# Shaping a minibinder for DNA topoisomerase IV

The target is DNA topoisomerase IV from Gilvibacter, or possibly one domain of it. Its site spans helices, strands and loops, mixing hydrophobic side chains with polar and charged ones.

Target sequence: MPYQTQISKLFFGLLAFAAISCKEQPKTCESFHQGIFEINRPADDYAVRIERKDSLQIETNLNTGVVTKAIVRWDNICNYQLEYIESTSEHAVNLIGKVLIVRIVSISGDSYTYEAVLRGTQTVTKGVITAVD

Starting 89-residue minibinder: MSLKEEIEKLFEEFKKSSESQKEAFKKFIEKVKKLLEENLNVTATISEKDGFVILDVYSKDGGIKVAPLPYKGPVEELVFKEELDKLLS

Modelled complex:
């Protein structure tokens, strides 16, 4: 009885230590090169799911069902370009053929903050993208 | 000038607003519509389709349409600004 109880306490201690040791490492820019992400702005009634795999990014507006595709090119570990090639909405016609230049400027947990500019223009926008897989 | 500079000022006010981006953009686009109609020979119409806020601009003389200027995210905001700048050039 007492040895079995002591062994059980040791197993719980080892399990807790193993659980702590399994905590995820902080993400780096490379962590965002592939996967499933979201942009979620509830105050603006805006939600987009992003699937990024190989050289393709598929963006789905979760409120409208509009799907937009872009070619992803990484210039370095923290900088990428999106070339928009098609959309299911005729109202996105001016997006097609545009190239967005994106820089990851900070990382917090599963999220990154980015700055983006259309190639050939000067206006910068910022946003937050969160990994959800 | 000064139409382009006024629109740049309005865009910066929109970006700095403490309101939700959706509400701030609605105010911005109404002001843009007014400025365009006052300074150019155009008629402008605001509508919302597929989650885009669309500004259609027609020349009273030639039926020129500014293609949909969507707002629902950071990329669309930039495309809107680029297309607006082309209209003013």
């Amino acid at each position: 009885m007492p040895y079995q109880t002591q062994i059980s306490k040791l197993f719980f201690g080892l399990l807790a230590f193993a659980a702590i040791s399994c905590k995820e490492q902080p993400k780096t820019c490379e962590s965002f090169h592939q996967g499933i992400f979201e942009i979620n702005r509830p105050a603006d009634d805006y939600a987009v799911r992003i699937e990024r795999k190989d050289s393709l990014q598929i963006e789905t507006n979760l409120n409208t069902g509009v799907v937009t595709k872009a070619i992803v090119r990484w210039d370095n570990i923290c900088n990428y370009q999106l070339e928009y090639i098609e959309s299911t909405s005729e109202h996105a016609v001016n997006l097609i053929g545009k190239v967005l230049i994106v820089r990851i400027v900070s990382i917090s947990g599963d999220s990154y903050t980015y700055e983006a500019v259309l190639r050939g223009t000067q206006t910068v926008t910022k946003g937050v993208i969160t990994a959800v897989d | 000038m000064s139409l382009k500079e006024e629109i740049e000022k309005l865009f910066e006010e929109f970006k700095k607003s403490s309101e939700s981006q959706k509400e701030a953009f609605k105010k911005f686009i109404e002001k843009v519509k007014k400025l365009l109609e006052e300074n150019l020979n155009v008629t402008a119409t605001i509508s919302e389709k597929d989650g885009f806020v669309i500004l259609d601009v027609y020349s009273k003389d030639g039926g020129i349409k500014v293609a949909p200027l969507p707002y629902k995210g950071p990329v669309e905001e930039l495309v809107f600004k680029e297309e607006l700048d082309k209209l003013l050039s």

However plausible, the structures and binding effects here are all computed, not measured. Each design modifies the incumbent, the best so far, and its substitutions are kept only if the prediction improves. Residues belong to the binder unless marked as the target's.

## K22R and D50L

Problem: Lys22 contacts target Asp44, while Asp50 touches target Val66 and His91 and hydrogen-bonds to target Ser89. What do K22R and D50L do?

Solution: The predicted effect is negative. Leu50 only grazes target Thr64, a loss of contact that may outweigh Arg22's new salt bridge to target Asp45.

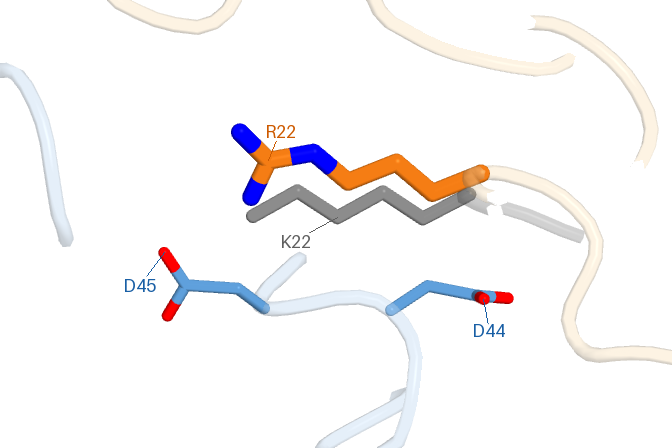
K22R appears beside target Asp44 and Asp45, with the old side chain gray, the new orange and target residues blue. In every panel, a dashed line is a polar contact in that particular model; only those that persist from model to model count as bonds in the text.

## Q21R and K72A

Problem: Gln21 hydrogen-bonds to target Arg41 and Asp44, and loop residue Lys72 rests against target Tyr46. How do Q21R and K72A fare?

Solution: This design is expected to be a stronger binder and becomes the incumbent. Arg21 loses the bond to target Arg41 but adds packing against target Asp44, whose acidity may suit it. Ala72 keeps only faint contact. Either substitution could be responsible.

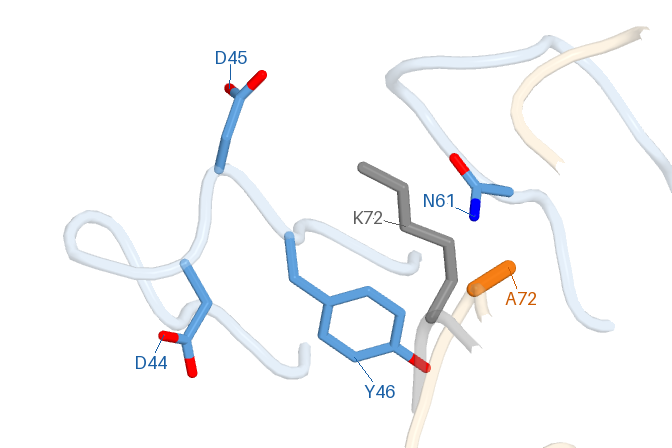
K72A is shown with target Tyr46 and Asn61.

## L69F and L78F

Problem: Leu69 brushes target Asn94, while Leu78, in helix 3, nestles among target Val117, Leu118, Thr123 and Thr125. What if both become phenylalanine?

Solution: The predicted effect is strongly negative. Phe69 changes little, but Phe78 shifts toward target Leu100, and Phe11 loses target Thr123. The larger ring may displace its neighbours.

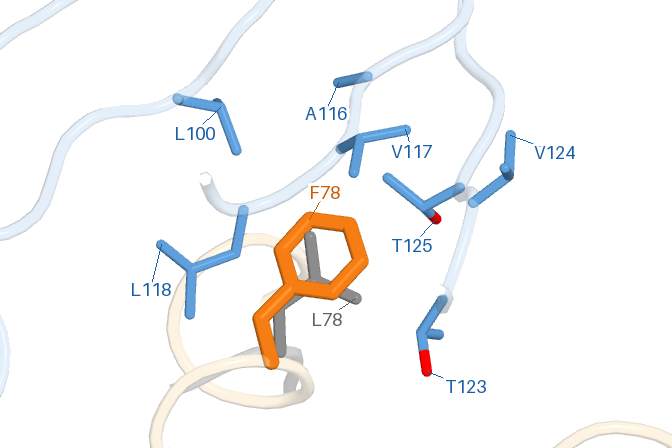
L78F faces target Leu100, Leu118 and Thr123.

## F11V and R21M

Problem: Phe11, in helix 1, leans on target Thr123, and Arg21 on target Asp44. What follows from F11V and R21M?

Solution: A weaker binder is expected. Val11 loses contact, while Met21 keeps its contacts without the charge. Either loss could matter.

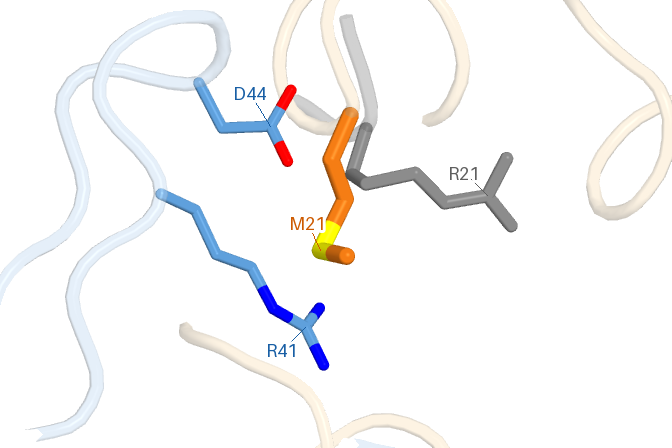
R21M appears with target Arg41 and Asp44.

## E82Q and E83K

Problem: Glu82 and Glu83, in helix 3, both form salt bridges with target Lys98. Do E82Q and E83K help?

Solution: Their predicted effect is negative. Gln82 hydrogen-bonds to target Lys98, and Lys83 to target Asn94. Both bridges disappear, though that need not be the cause.

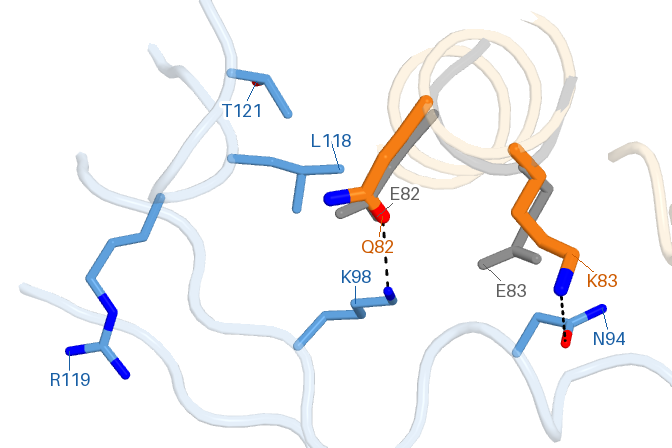
E82Q and E83K face target Asn94 and Lys98.

## I64K, E76Y and S89E

Problem: The binder's Ile64, Glu76 and Ser89 make no lasting target contact. Can I64K, E76Y and S89E matter?

Solution: The predicted effect is positive, and all three stay. Only Tyr76, in helix 3, reaches the target, covering its Ala92 and Leu95. Burying that hydrophobic surface is a plausible reason, although the two loop substitutions may contribute.

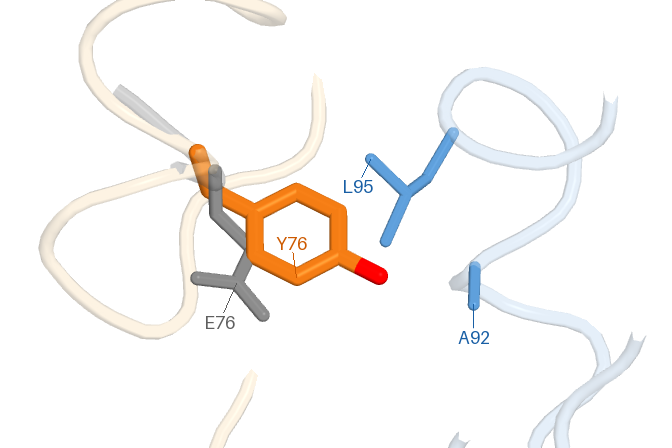
E76Y lies beside target Ala92 and Leu95.

## F52L and Y76F

Problem: Phe52, in strand 2, covers target Ser89, His91 and Ala92, and Tyr76 meets target Ala92 and Leu95. What about F52L and Y76F?

Solution: We expect a weaker binder. Leu52 retains only target His91, while Phe76 keeps both partners. Reduced coverage or the missing hydroxyl could explain it.

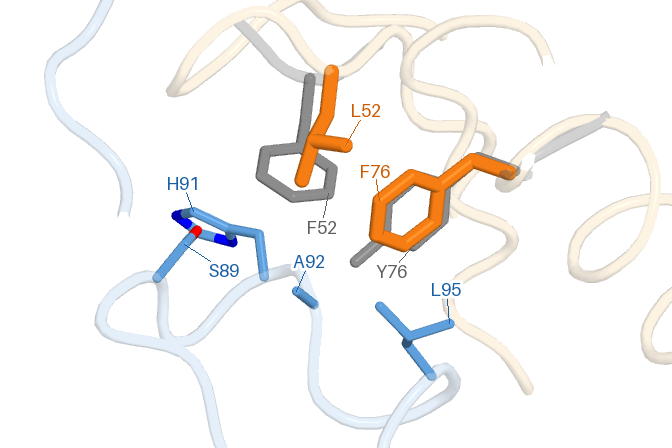
F52L and Y76F appear with target His91, Ala92 and Leu95.

## V79M and E83S

Problem: Val79 touches target Asn94 and Leu95, and Glu83 engages target Asn94 and Lys98. Where do V79M and E83S lead?

Solution: The predicted effect is negative. Met79 adds target Lys98 and Leu118, but Ser83 loses contact. Methionine may crowd the interface, or serine may be too short.

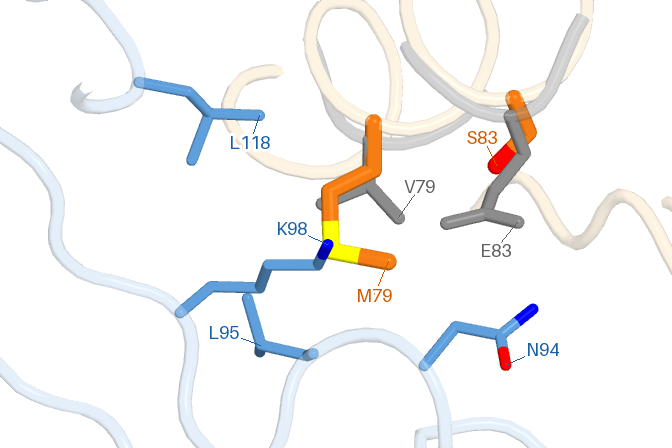
V79M and E83S face target Asn94, Leu95 and Lys98.

## K49R, L78Y and K86A

Problem: Lys49 meets target His91, Leu78 fills the pocket by target Leu118, and Lys86 sits near the like-charged target Lys98. How do K49R, L78Y and K86A fare?

Solution: A much weaker binder is expected. Arg49 keeps its contact and Ala86 removes the like charge, but Tyr78 loses target Val117 and Leu118, suggesting a poorly fitting ring.

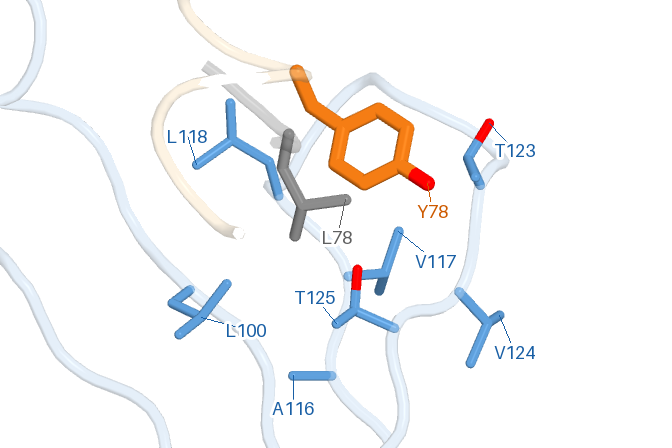
L78Y is shown with target Leu118, Thr123 and Thr125.

## V75N and L78K

Problem: Val75, in helix 3, sits against target Tyr84, Leu95 and Leu100, and Leu78 against target Leu118. What do V75N and L78K do?

Solution: The predicted effect is strongly negative. The binder cannot be placed reliably, perhaps because burying an amide and a charge among hydrophobic residues is costly.

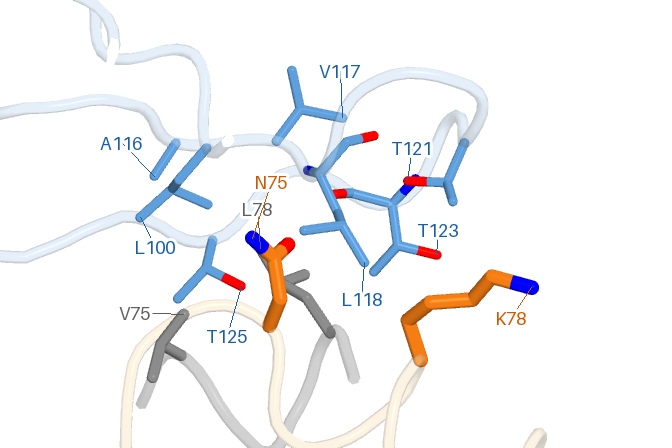
L78K and V75N appear with target Leu100 and Leu118.

## I54L and P68K

Problem: On the binder's strands, Ile54 touches target His91, and Pro68's backbone hydrogen-bonds to target Asn94. What follows from I54L and P68K?

Solution: A stronger binder is expected, so both carry forward. Leu54 still touches target His91, and Lys68 now hydrogen-bonds to that histidine instead of the asparagine. Engaging the ring more fully may help.

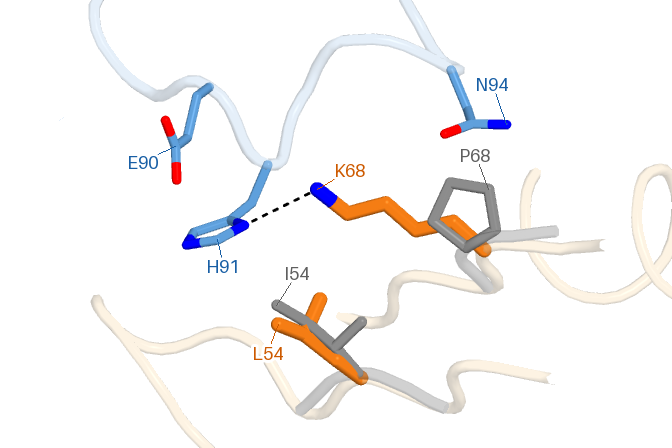
P68K and I54L lie near target His91 and Asn94.

## S20K, E77Y and L78Q

Problem: Ser20 touches target Ala43, Glu77 hydrogen-bonds to target Thr125, and Leu78 occupies its pocket. Do S20K, E77Y and L78Q help?

Solution: Their predicted effect is strongly negative. Lys20 and Tyr77 hardly reach their partners. Gln78 bonds to the backbone of target Leu118 and Thr123, which may not repay burying its amide.

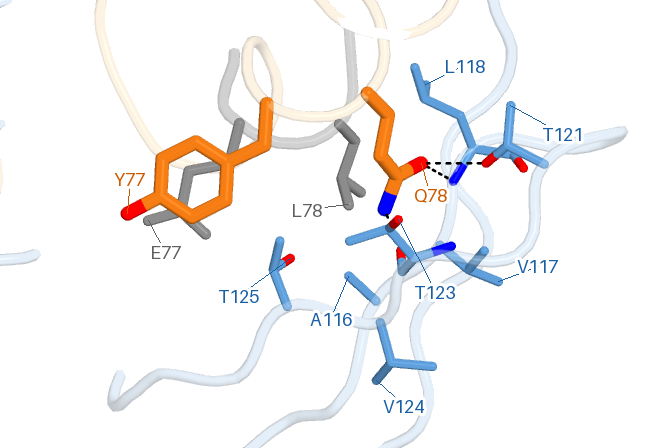
L78Q and E77Y face target Leu118, Thr123 and Thr125.

## D50L, Y76E and L78M

Problem: Asp50 now only skims the target, Tyr76 covers target Ala92 and Leu95, and Leu78 adjoins target Leu118. What about D50L, Y76E and L78M?

Solution: This is expected to be a far weaker binder. Leu50 stays peripheral and Met78 keeps the pocket contacts, but Glu76 scarcely meets target Leu95. Charge beside that hydrophobic patch is one likely cost.

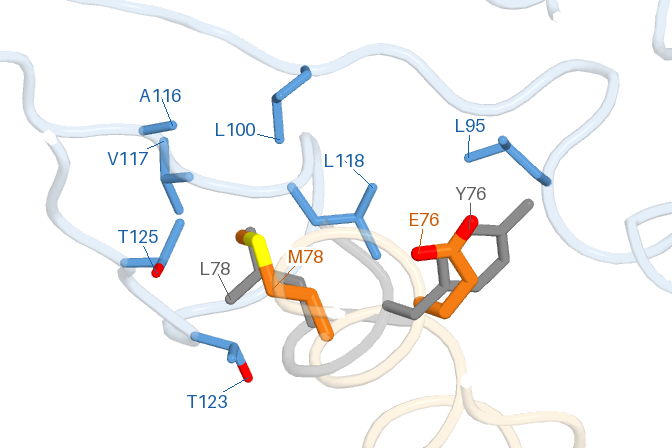
L78M and Y76E appear with target Leu95, Leu100 and Leu118.

## P70G and A72P

Problem: Pro70, in strand 3, rests on target Asn94, and Ala72 grazes target Tyr46. Where do P70G and A72P lead?

Solution: The predicted effect is strongly negative. Gly70 loses contact, Pro72 gains none, and helix 3 sheds several interactions. Moving the proline may distort the approach to that helix.

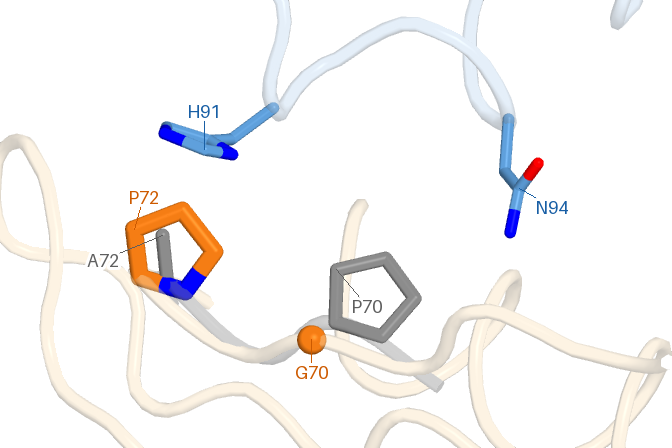
P70G and A72P are shown with target His91 and Asn94.

## K22N and L78Y

Problem: Lys22 forms a salt bridge with target Asp45, and Leu78's partners include target Thr123. How do K22N and L78Y fare?

Solution: We expect a much weaker binder. Asn22 trades the bridge for hydrogen bonds to target Asp44. Tyr78 bonds to target Ala116 and Thr125 but leaves target Thr123, again suggesting an awkward fit.

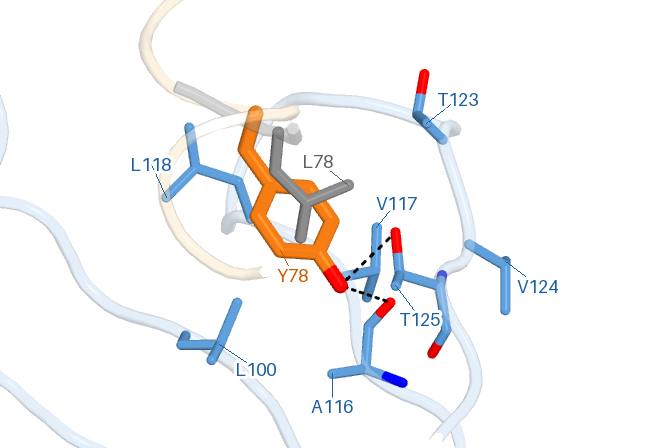
L78Y faces target Ala116, Leu118 and Thr125.

## G51S and V75W

Problem: Gly51 brushes target Thr64, and Val75 meets target Tyr84, Leu95 and Leu100. What do G51S and V75W do?

Solution: The predicted effect is strongly negative. No dependable bound arrangement emerges. Tryptophan is probably too large, although serine could also strain the loop.

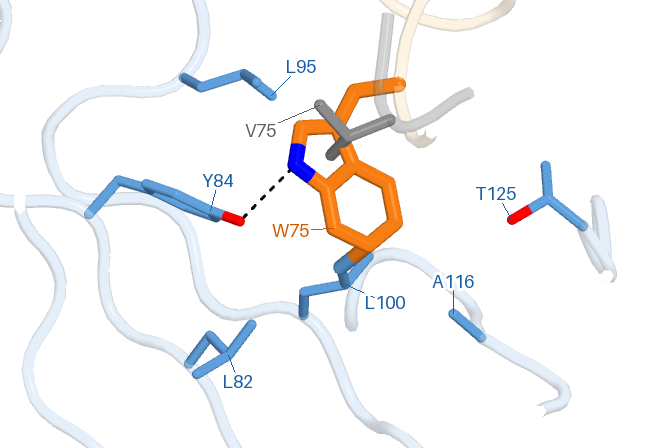
V75W appears with target Tyr84, Leu95 and Leu100.

## V75I and Y76D

Problem: Val75 and Tyr76 share target Leu95. What follows from V75I and Y76D?

Solution: A far weaker binder is expected. Ile75 loses target Tyr84, and Asp76 makes no lasting contact. A short acid seems a poor replacement for the ring, though isoleucine's bulk may contribute.

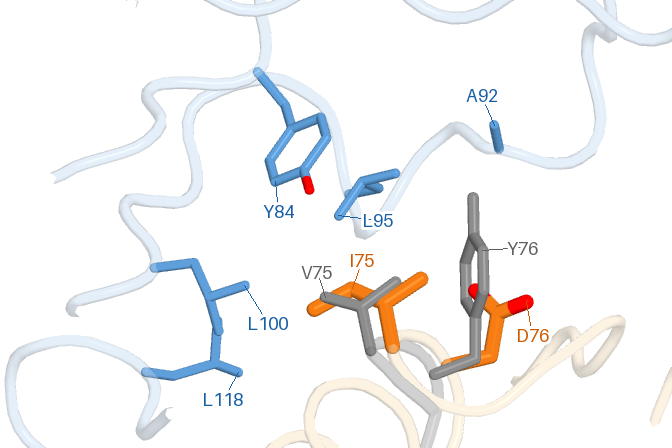
V75I and Y76D face target Tyr84, Ala92 and Leu95.

## D50T and E83R

Problem: Asp50 skims the surface around target Val66, while Glu83 bonds to target Asn94 and pairs with target Lys98. Do D50T and E83R help?

Solution: The predicted effect is positive, and both join the incumbent. Thr50 remains peripheral and Arg83 lies against target Asn94. Target Lys98 loses its salt bridges, but also its like-charged neighbour, the binder's Lys86. These contacts do not clearly explain the gain.

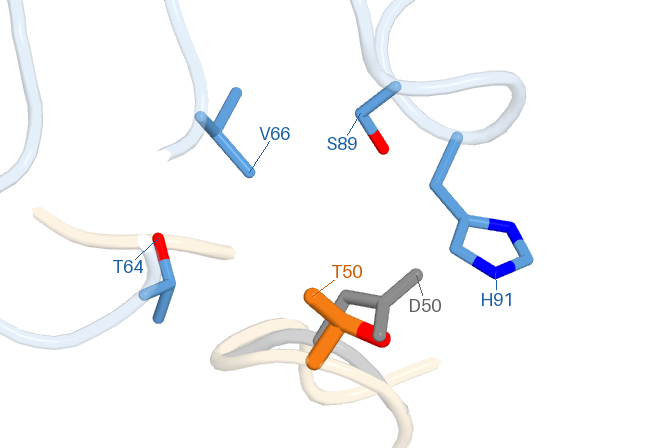
D50T is shown with target Thr64, Val66 and His91.

## K15F, T50H and L54K

Problem: Lys15 hydrogen-bonds to target Val124's backbone, Thr50 grazes target Thr64 and Val66, and Leu54 touches target His91. What about K15F, T50H and L54K?

Solution: This design is expected to be a much weaker binder. Phe15 loses the bond and replaces Phe11 on target Thr123, while His50 and Lys54 meet target His91 and Lys49 leaves it. Either rearrangement could be costly.

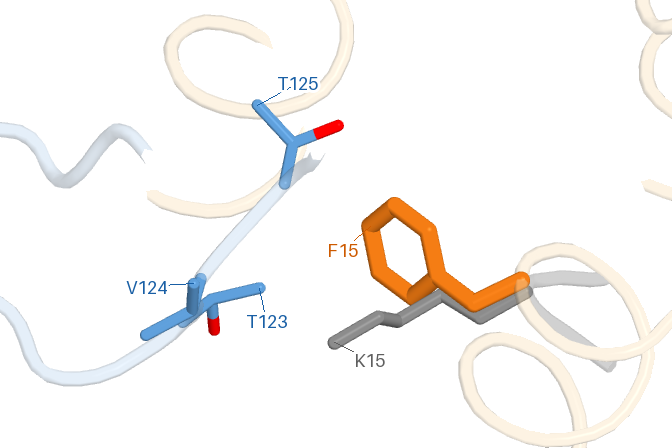
K15F lies beside target Thr123 and Val124.

## What this target wants

The best design, expected to be a far stronger binder than the start, carries Q21R, D50T, I54L, I64K, P68K, K72A, E76Y, E83R and S89E.

Final sequence: MSLKEEIEKLFEEFKKSSESRKEAFKKFIEKVKKLLEENLNVTATISEKTGFVLLDVYSKDGGKKVAKLPYAGPVYELVFKERLDKLLE

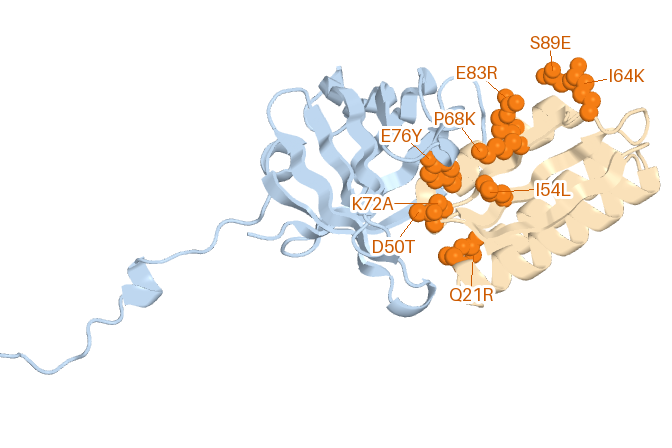
The final complex shows the target pale blue, the binder pale orange and substituted side chains as orange spheres.

The predictions favor a closely fitted hydrophobic face on helix 3: compact Val75 against target Leu95 and Leu100, aromatic Tyr76 over target Ala92 and Leu95, and Leu78 beside target Leu118.

Around it, they favor Phe52, Leu54 and a hydrogen-bonding Lys68 at target His91, with Pro70, Val79 and Arg83 at target Asn94. Positive side chains at 21 and 22 complement target Asp44 and Asp45, while Phe11 and Lys15 hold target Thr123 and Val124.

Because substitutions come in groups, these preferences are inferences. The predictions argue against rings or polar groups at 78, bulk or polarity at 75, acids at 76, and moving the proline from 70.